Student: This site on the regulatory protein RecX mixes exposed hydrophobic side chains with acidic and basic ones. How does an antibody cover the greasy patches without burying charges that have no partner? Here are the sequences.

RecX target: MMRRSSWDARLDKRVNIEKLEEQGLIADSMEVRKSLVERVMRGEITPEQSREELKRIQRNAKRNGLKTRNQAWREG

Starting antibody Fv: VH: QVQLVESGGGVVQPGRSLRLSCAASGFTFSKNAMHWVRQAPGKGLEWVAVIWYNGRDKYSVDSVKGRFTISRDNSKNTLFLQMNSLRAEDTAVYYCAKSSYDKVTKELKQVWGQGTTVTVSS VL: QSVLTQPPSVSAAPGQKVTISCSGSSSNSGSNLVSWYQQLPGTAPKLLIYDNNKRLSGIPDRFSGSKSGTSTTLGITGLQTGDEADYYCGTLEYSKYQLVFGGGTKLTVL

Backbone model:
Amino acid sequence: MMRRSSWDARLDKRVNIEKLEEQGLIADSMEVRKSLVERVMRGEITPEQSREELKRIQRNAKRNGLKTRNQAWREG
Amino acid sequence: QVQLVESGGGVVQPGRSLRLSCAASGFTFSKNAMHWVRQAPGKGLEWVAVIWYNGRDKYSVDSVKGRFTISRDNSKNTLFLQMNSLRAEDTAVYYCAKSSYDKVTKELKQVWGQGTTVTVSS
Amino acid sequence: QSVLTQPPSVSAAPGQKVTISCSGSSSNSGSNLVSWYQQLPGTAPKLLIYDNNKRLSGIPDRFSGSKSGTSTTLGITGLQTGDEADYYCGTLEYSKYQLVFGGGTKLTVL
């Protein structure tokens, strides 16, 4: 059996995270992160408030039945 | 009424420095991101930098990093752009802009100055 | 940095409709919320629309925005000679907290 490359393994992880995000199973998804950046740049929240909100979302992921992006990357 | 007036533009040789100012007047109800945007003669808009009220959260376009520094003095309602090591490609009209979001009306409000011209030539 | 592509120019007669497209090229910056700016000759830019389709207060409803996939469109109906201007789309590079403008579209009203 041929050994899989590091490129194949990273592609598999990216595909897995994308699937989980499409299913709404990632707490700190790219959609959430982009929303926070938009709100920062329009002056709705400060960069500090954005960082605090992201941390809160990450801390609460398991209680809400979700994974963080970092957790999904490691486990995929 | 919020009004923004830029100043400090001029004609300078390459390698020299300029400091632009943007004086805000009127009433400010909320914390705002302050921006610099430039436009080279006959060209499109290029965003340059943004800064928040704390003066520490700031970002800039890669082409000016290490040369330009955005800053603000909240006691004087003044935004600054320190431009060092100026190059011919920095020649542009420089605008400042103020963004705010009204949580009650859920509307974005934006104010632009009329610009100050920087010309970098030998 | 992401590139936003706009047609260099568009034209139409007074009273007609025109559309201006804005297409992103970068997938890693994500599909993004787009803003539209008008710049009348000799003046500072003015924000018309943000979050793809939200008009600022005081902007006539003949200006509209819509998004389909990675492409966003500014629509202008009932064209007036006063609409003759350059129009820019803008979006964010989320990983860098940077705003990116399209190259601009010159609208001529004939």

Tutor: The structures and binding effects are all computed, and none has been tested experimentally. Antibody residues carry HC or LC for heavy or light chain, unprefixed residues belong to RecX, and numbering is sequential along each chain.

Initially, HC V50, HC W52, LC L92 and LC Y97 surround M41, while HC D57 and LC D51 form salt bridges with R51 and R42, respectively. Each round is compared with the reference, the best design so far.

Student: Is HC S99R/LC L92F a better binder than the starting design?

Tutor: No, it is predicted to be poorer. HC S99 grazes R42, and LC L92 rests against V37, E38 and M41. The variant has no reliable pose, so repulsion between arginines and crowding by phenylalanine are only possibilities.

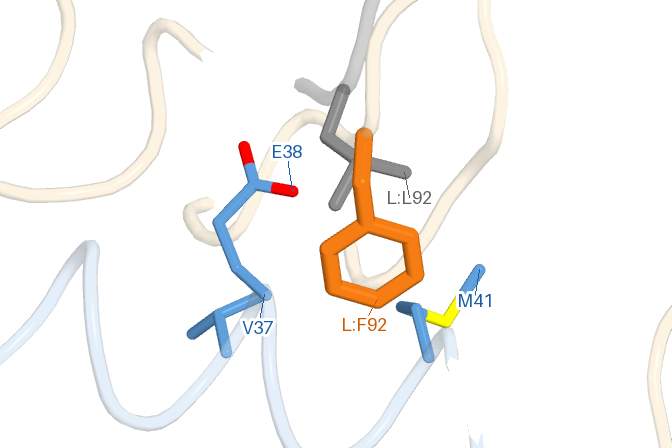
LC L92F is overlaid on the reference pose near V37, E38 and M41, with the old side chain gray, the new orange and target residues blue. Here and below, any dashes link polar atoms that lie close in one sampled model; the text counts only contacts that most of the models share.

Student: Does HC Y101R/LC L33I strengthen or weaken binding?

Tutor: It is predicted to weaken it. HC Y101 lies against E44 and LC L33 against E38. Arginine might pair with E44, but R42 is also nearby, and the variant cannot be placed well enough to tell what happens.

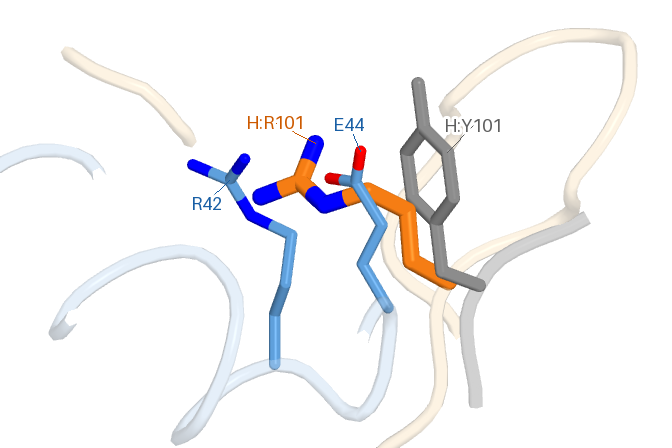
HC Y101R is overlaid on the reference pose beside R42 and E44.

Student: Does HC H35Y/HC D57N/LC Y94Q leave affinity intact?

Tutor: No, predicted affinity drops sharply. HC H35 only brushes M41, but HC D57 pairs with R51, and LC Y94 covers K34, V37 and E38, hydrogen bonding to the last. The new contacts are uncertain, though losing both a charge and an aromatic surface plausibly hurts.

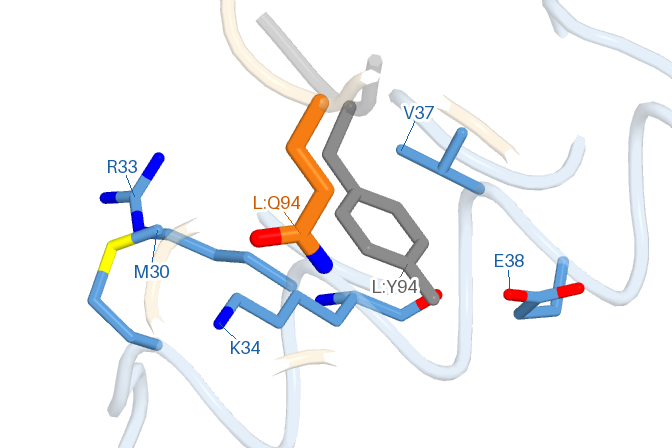
LC Y94Q is overlaid on the reference pose near K34, V37 and E38.

Student: Does HC S99P/LC L33F reduce the hold on RecX?

Tutor: Yes, the modeled hold is reduced. The original residues sit by R42 and E38, respectively. Proline could distort CDR-H3, and phenylalanine could be too bulky, but there is no dependable pose to confirm either.

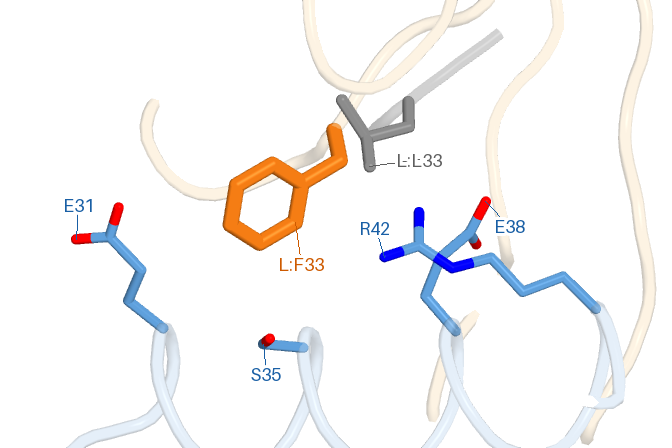
LC L33F is shown with E31, S35, E38 and R42.

Student: After HC S100M/HC Y101T/LC N32D, does the antibody bind more or less avidly?

Tutor: Less avidly, the prediction suggests. HC S100 and LC N32 scarcely reach R42 and K34, whereas HC Y101 leans on E44. Threonine may be too short to replace that ring, although the variant's contacts are unresolved.

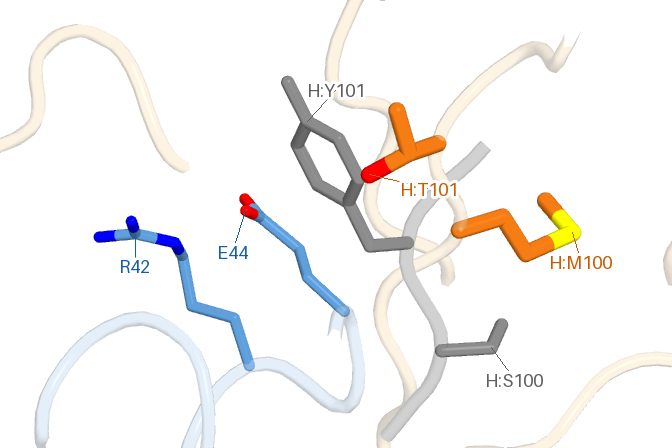
HC S100M/HC Y101T is shown beside R42 and E44.

Student: Does HC D57E/HC Y101A/LC G30A impair binding?

Tutor: Yes, computed binding is impaired. Glutamate keeps the charge facing R51 but lengthens its reach, alanine removes the ring beside E44, and LC G30 has no consistent contact to lose. Without a trustworthy pose, the missing ring is only a suspect.

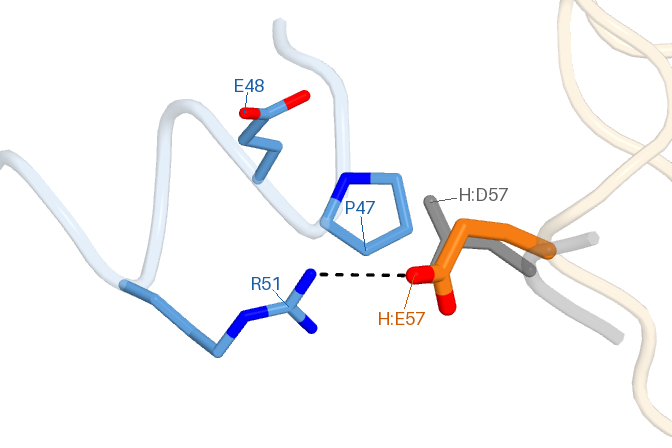
HC D57E is shown with P47, E48 and R51.

Student: Is HC D57F/LC L92V a better binder than the reference?

Tutor: Yes, it is predicted to be better, and it becomes the reference. HC F57 gives up the R51 salt bridge but keeps P47 and reaches E48. LC V92 retains M41 while withdrawing from V37 and E38. Added ring surface or relieved crowding could explain the gain, but neither substitution is isolated.

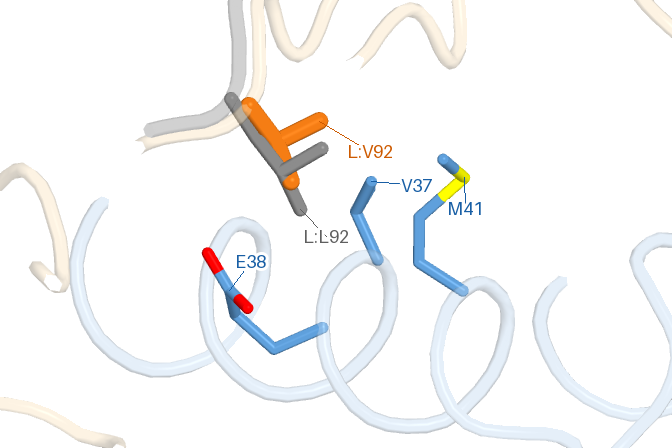
LC L92V is shown against V37, E38 and M41.

Student: Does LC N28S/LC Y50G strengthen or weaken binding?

Tutor: It is predicted to weaken it greatly. LC N28 hydrogen bonds to K34 through its backbone, and framework residue LC Y50 skims R42. These contacts hardly explain so large a loss, and no clear pose emerges. Perhaps the side chains support the surrounding loops.

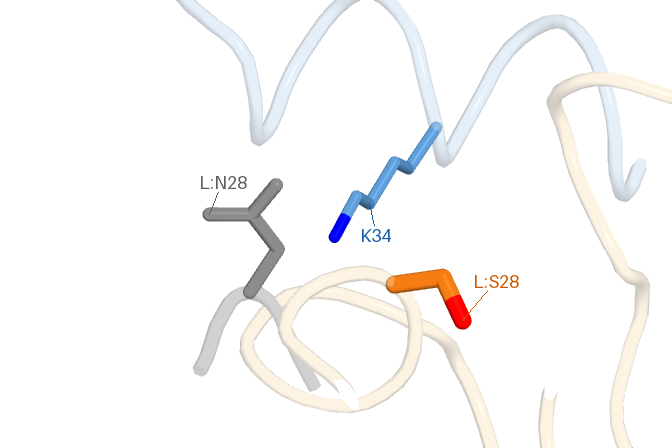
LC N28S is overlaid on the reference pose beside K34.

Student: Does HC W52F/HC Y53P/HC F57D leave affinity unchanged?

Tutor: No, predicted affinity actually increases. HC F52 keeps V40 and P47 but loses tryptophan's M41 contact and hydrogen bonds to the V40 and I45 backbone. HC P53 still meets T46, and the restored HC D57 touches P47 but not E48. The LC N28 bond to K34 also disappears.

These losses don't explain the gain, though proline might favor a suitable CDR-H2 shape. The reference now carries HC W52F/HC Y53P/LC L92V.

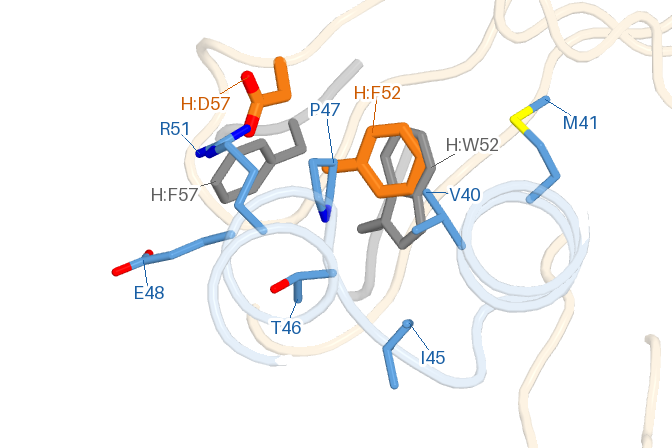
HC W52F/HC F57D is shown with target residues including V40, M41, P47 and R51.

Student: Does HC V50Y/HC D57I loosen the hold?

Tutor: Yes, the predicted hold is far weaker. HC Y50 keeps valine's M41 contact and adds a hydrogen bond to the V40 backbone, while HC I57 stays on P47. LC S31 and LC L33 even gain contacts with E31 and S35. None of this accounts for the loss, which might reflect strain around the larger ring or the missing acid near R51.

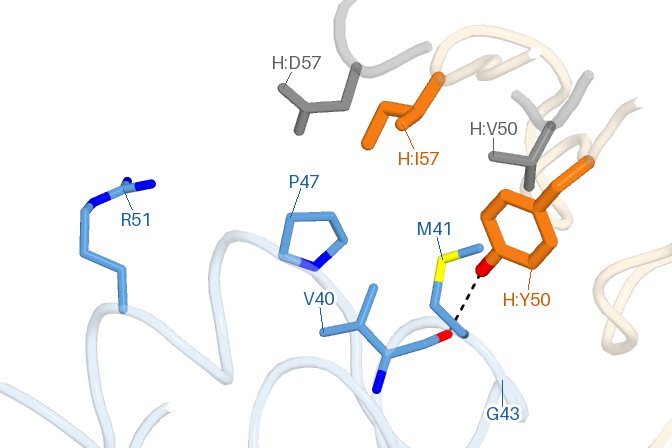
HC V50Y/HC D57I is shown with V40, M41, G43, P47 and R51.

Student: After LC V92L/LC Y97I, is binding more or less avid?

Tutor: Much less avid, according to the prediction. LC L92 adds V37 to the E38 and M41 contacts that valine makes in this reference. LC I97 reaches only V37, whereas tyrosine also spans V40 and M41. Uncovering that hydrophobic patch is a plausible cost, although leucine may contribute.

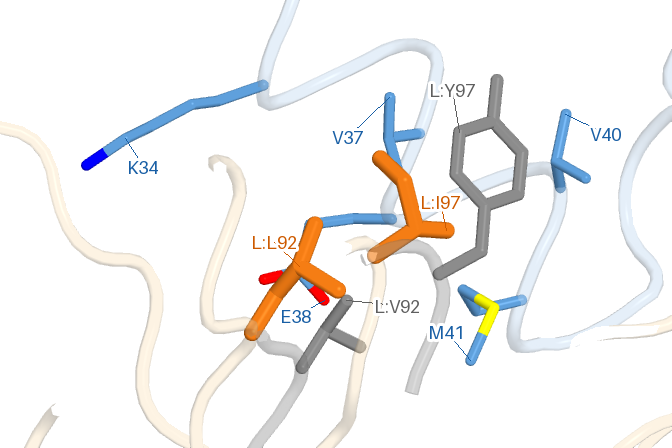
LC V92L/LC Y97I is shown with K34, V37, E38, V40 and M41.

Student: Does HC L108P/LC Y94W impair binding?

Tutor: No, it improves predicted binding, and both substitutions join the reference. LC W94 loses tyrosine's E38 contact and hydrogen bond, keeps K34 and V37, and extends to M30 and R33. A broad indole may suit this run of nonpolar groups and long side-chain stems.

HC P108 leaves R42, as does the packing from HC S99, while HC Y101 now rests against it. LC D51 also no longer sits close to the like-charged E38, so tryptophan cannot take sole credit.

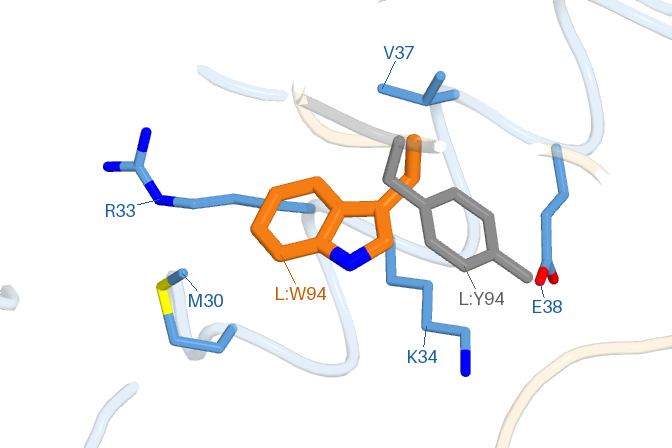
LC Y94W is shown along M30, R33, K34, V37 and E38.

Student: Is HC S100K/LC S31R/LC L33N a better binder?

Tutor: No, it is predicted to be on par, so the reference stays. LC R31 trades a hydrogen bond to K34 for a salt bridge with E31. LC N33 remains against E38 and adds a hydrogen bond, while HC K100, like serine, grazes R42 and G43. The new polar interactions may merely repay the cost of displacing water.

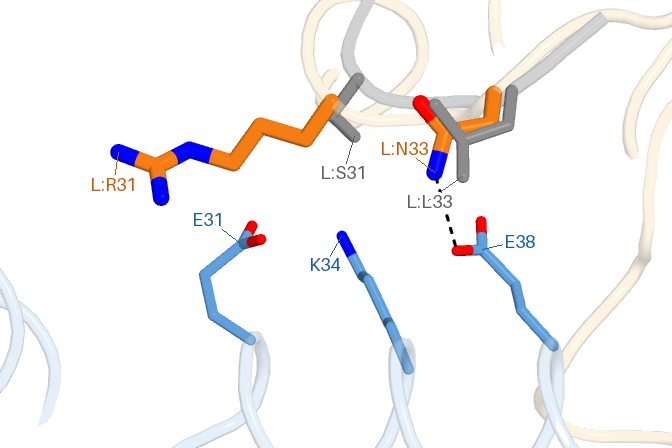
LC S31R/LC L33N is shown with E31, K34 and E38.

Student: Does HC S99E/LC Y97R strengthen or weaken binding?

Tutor: It is expected to weaken it greatly. In this reference, HC S99 hydrogen bonds to the R42 backbone and LC Y97 covers V37, V40 and M41. The variant's placement is uncertain, but glutamate cannot donate a hydrogen bond as serine can, and arginine would bring charge onto a nonpolar patch.

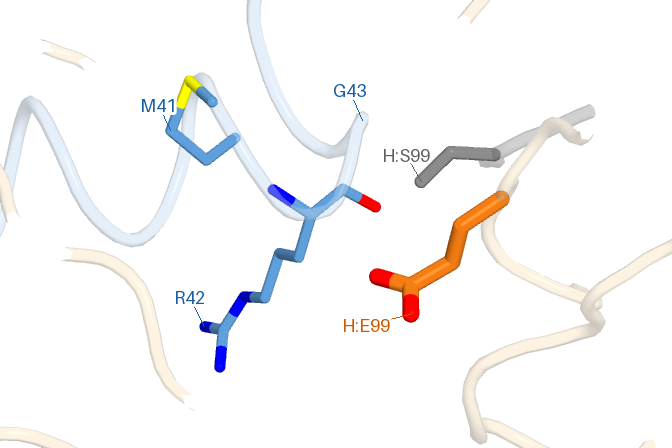
HC S99E is overlaid on the reference pose near M41, R42 and G43.

Student: Does HC Y101W/LC D51Q leave affinity intact?

Tutor: Yes, predicted affinity is about the same, and the reference is retained. HC W101 covers R42 and E44 as tyrosine does, while LC Q51 loses the salt bridge and only brushes R42. Either that bridge contributes little or tryptophan compensates.

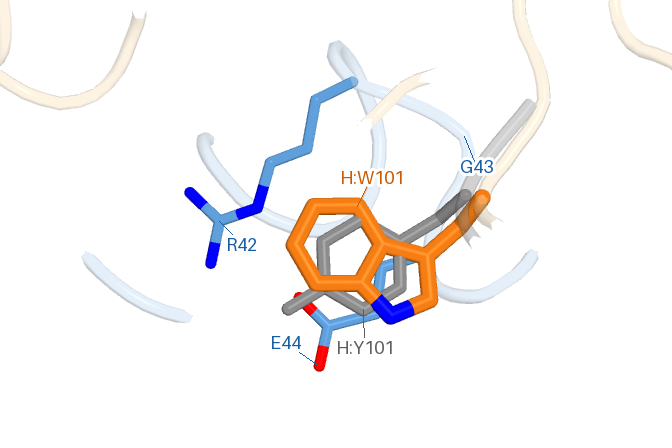
HC Y101W is shown beside R42, G43 and E44.

Student: Does HC V50G/HC Y101D reduce the hold?

Tutor: Yes, the computed hold is greatly reduced. Glycine removes the side chain touching M41, and aspartate replaces the ring over R42 and E44. A cavity and repulsion from E44 are reasonable guesses, with no settled pose to check them against.

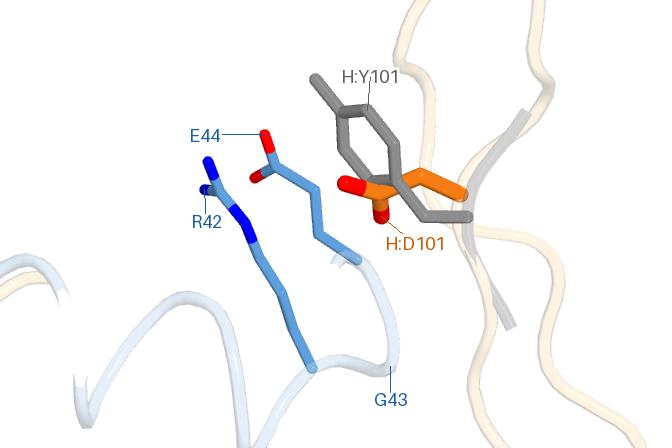
HC Y101D is overlaid on the reference pose near R42, G43 and E44.

Student: Which design is best overall?

Tutor: The one carrying HC W52F/HC Y53P/HC L108P/LC L92V/LC Y94W. It is predicted to bind far better than the start, with moderate confidence in its modeled interface.

Final sequence: VH: QVQLVESGGGVVQPGRSLRLSCAASGFTFSKNAMHWVRQAPGKGLEWVAVIFPNGRDKYSVDSVKGRFTISRDNSKNTLFLQMNSLRAEDTAVYYCAKSSYDKVTKEPKQVWGQGTTVTVSS VL: QSVLTQPPSVSAAPGQKVTISCSGSSSNSGSNLVSWYQQLPGTAPKLLIYDNNKRLSGIPDRFSGSKSGTSTTLGITGLQTGDEADYYCGTVEWSKYQLVFGGGTKLTVL

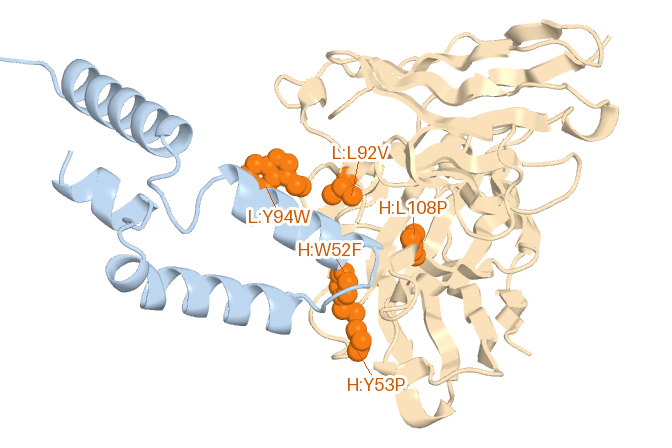
The final complex shows RecX in pale blue and the antibody in pale orange, with side chains that differ from the start as orange spheres.

Student: What does this target want from a binder?

Tutor: The predictions favor well-fitted nonpolar cover over V37, V40, M41 and P47: compact aliphatic residues at HC V50 and LC V92, supported by LC L99, and rings at HC F52 and LC Y97. The favored design extends that cover toward M30 with LC W94, sets HC P53 against T46, and keeps an aromatic at HC 101 over R42 and E44.

Around this core, HC S99 bonds to the R42 backbone, HC N54 to E48 and LC S31 to K34, while HC D57 and LC D51 pair with arginines. Neither salt bridge appears indispensable, and extra polar contacts do not guarantee better predicted binding.

The predictions disfavor variants that remove the rings at LC 94, LC 97, LC 50 or HC 101, put glycine or tyrosine at HC 50, or introduce charge or proline at HC 99. Because the substitutions come in groups, each of these preferences remains an inference.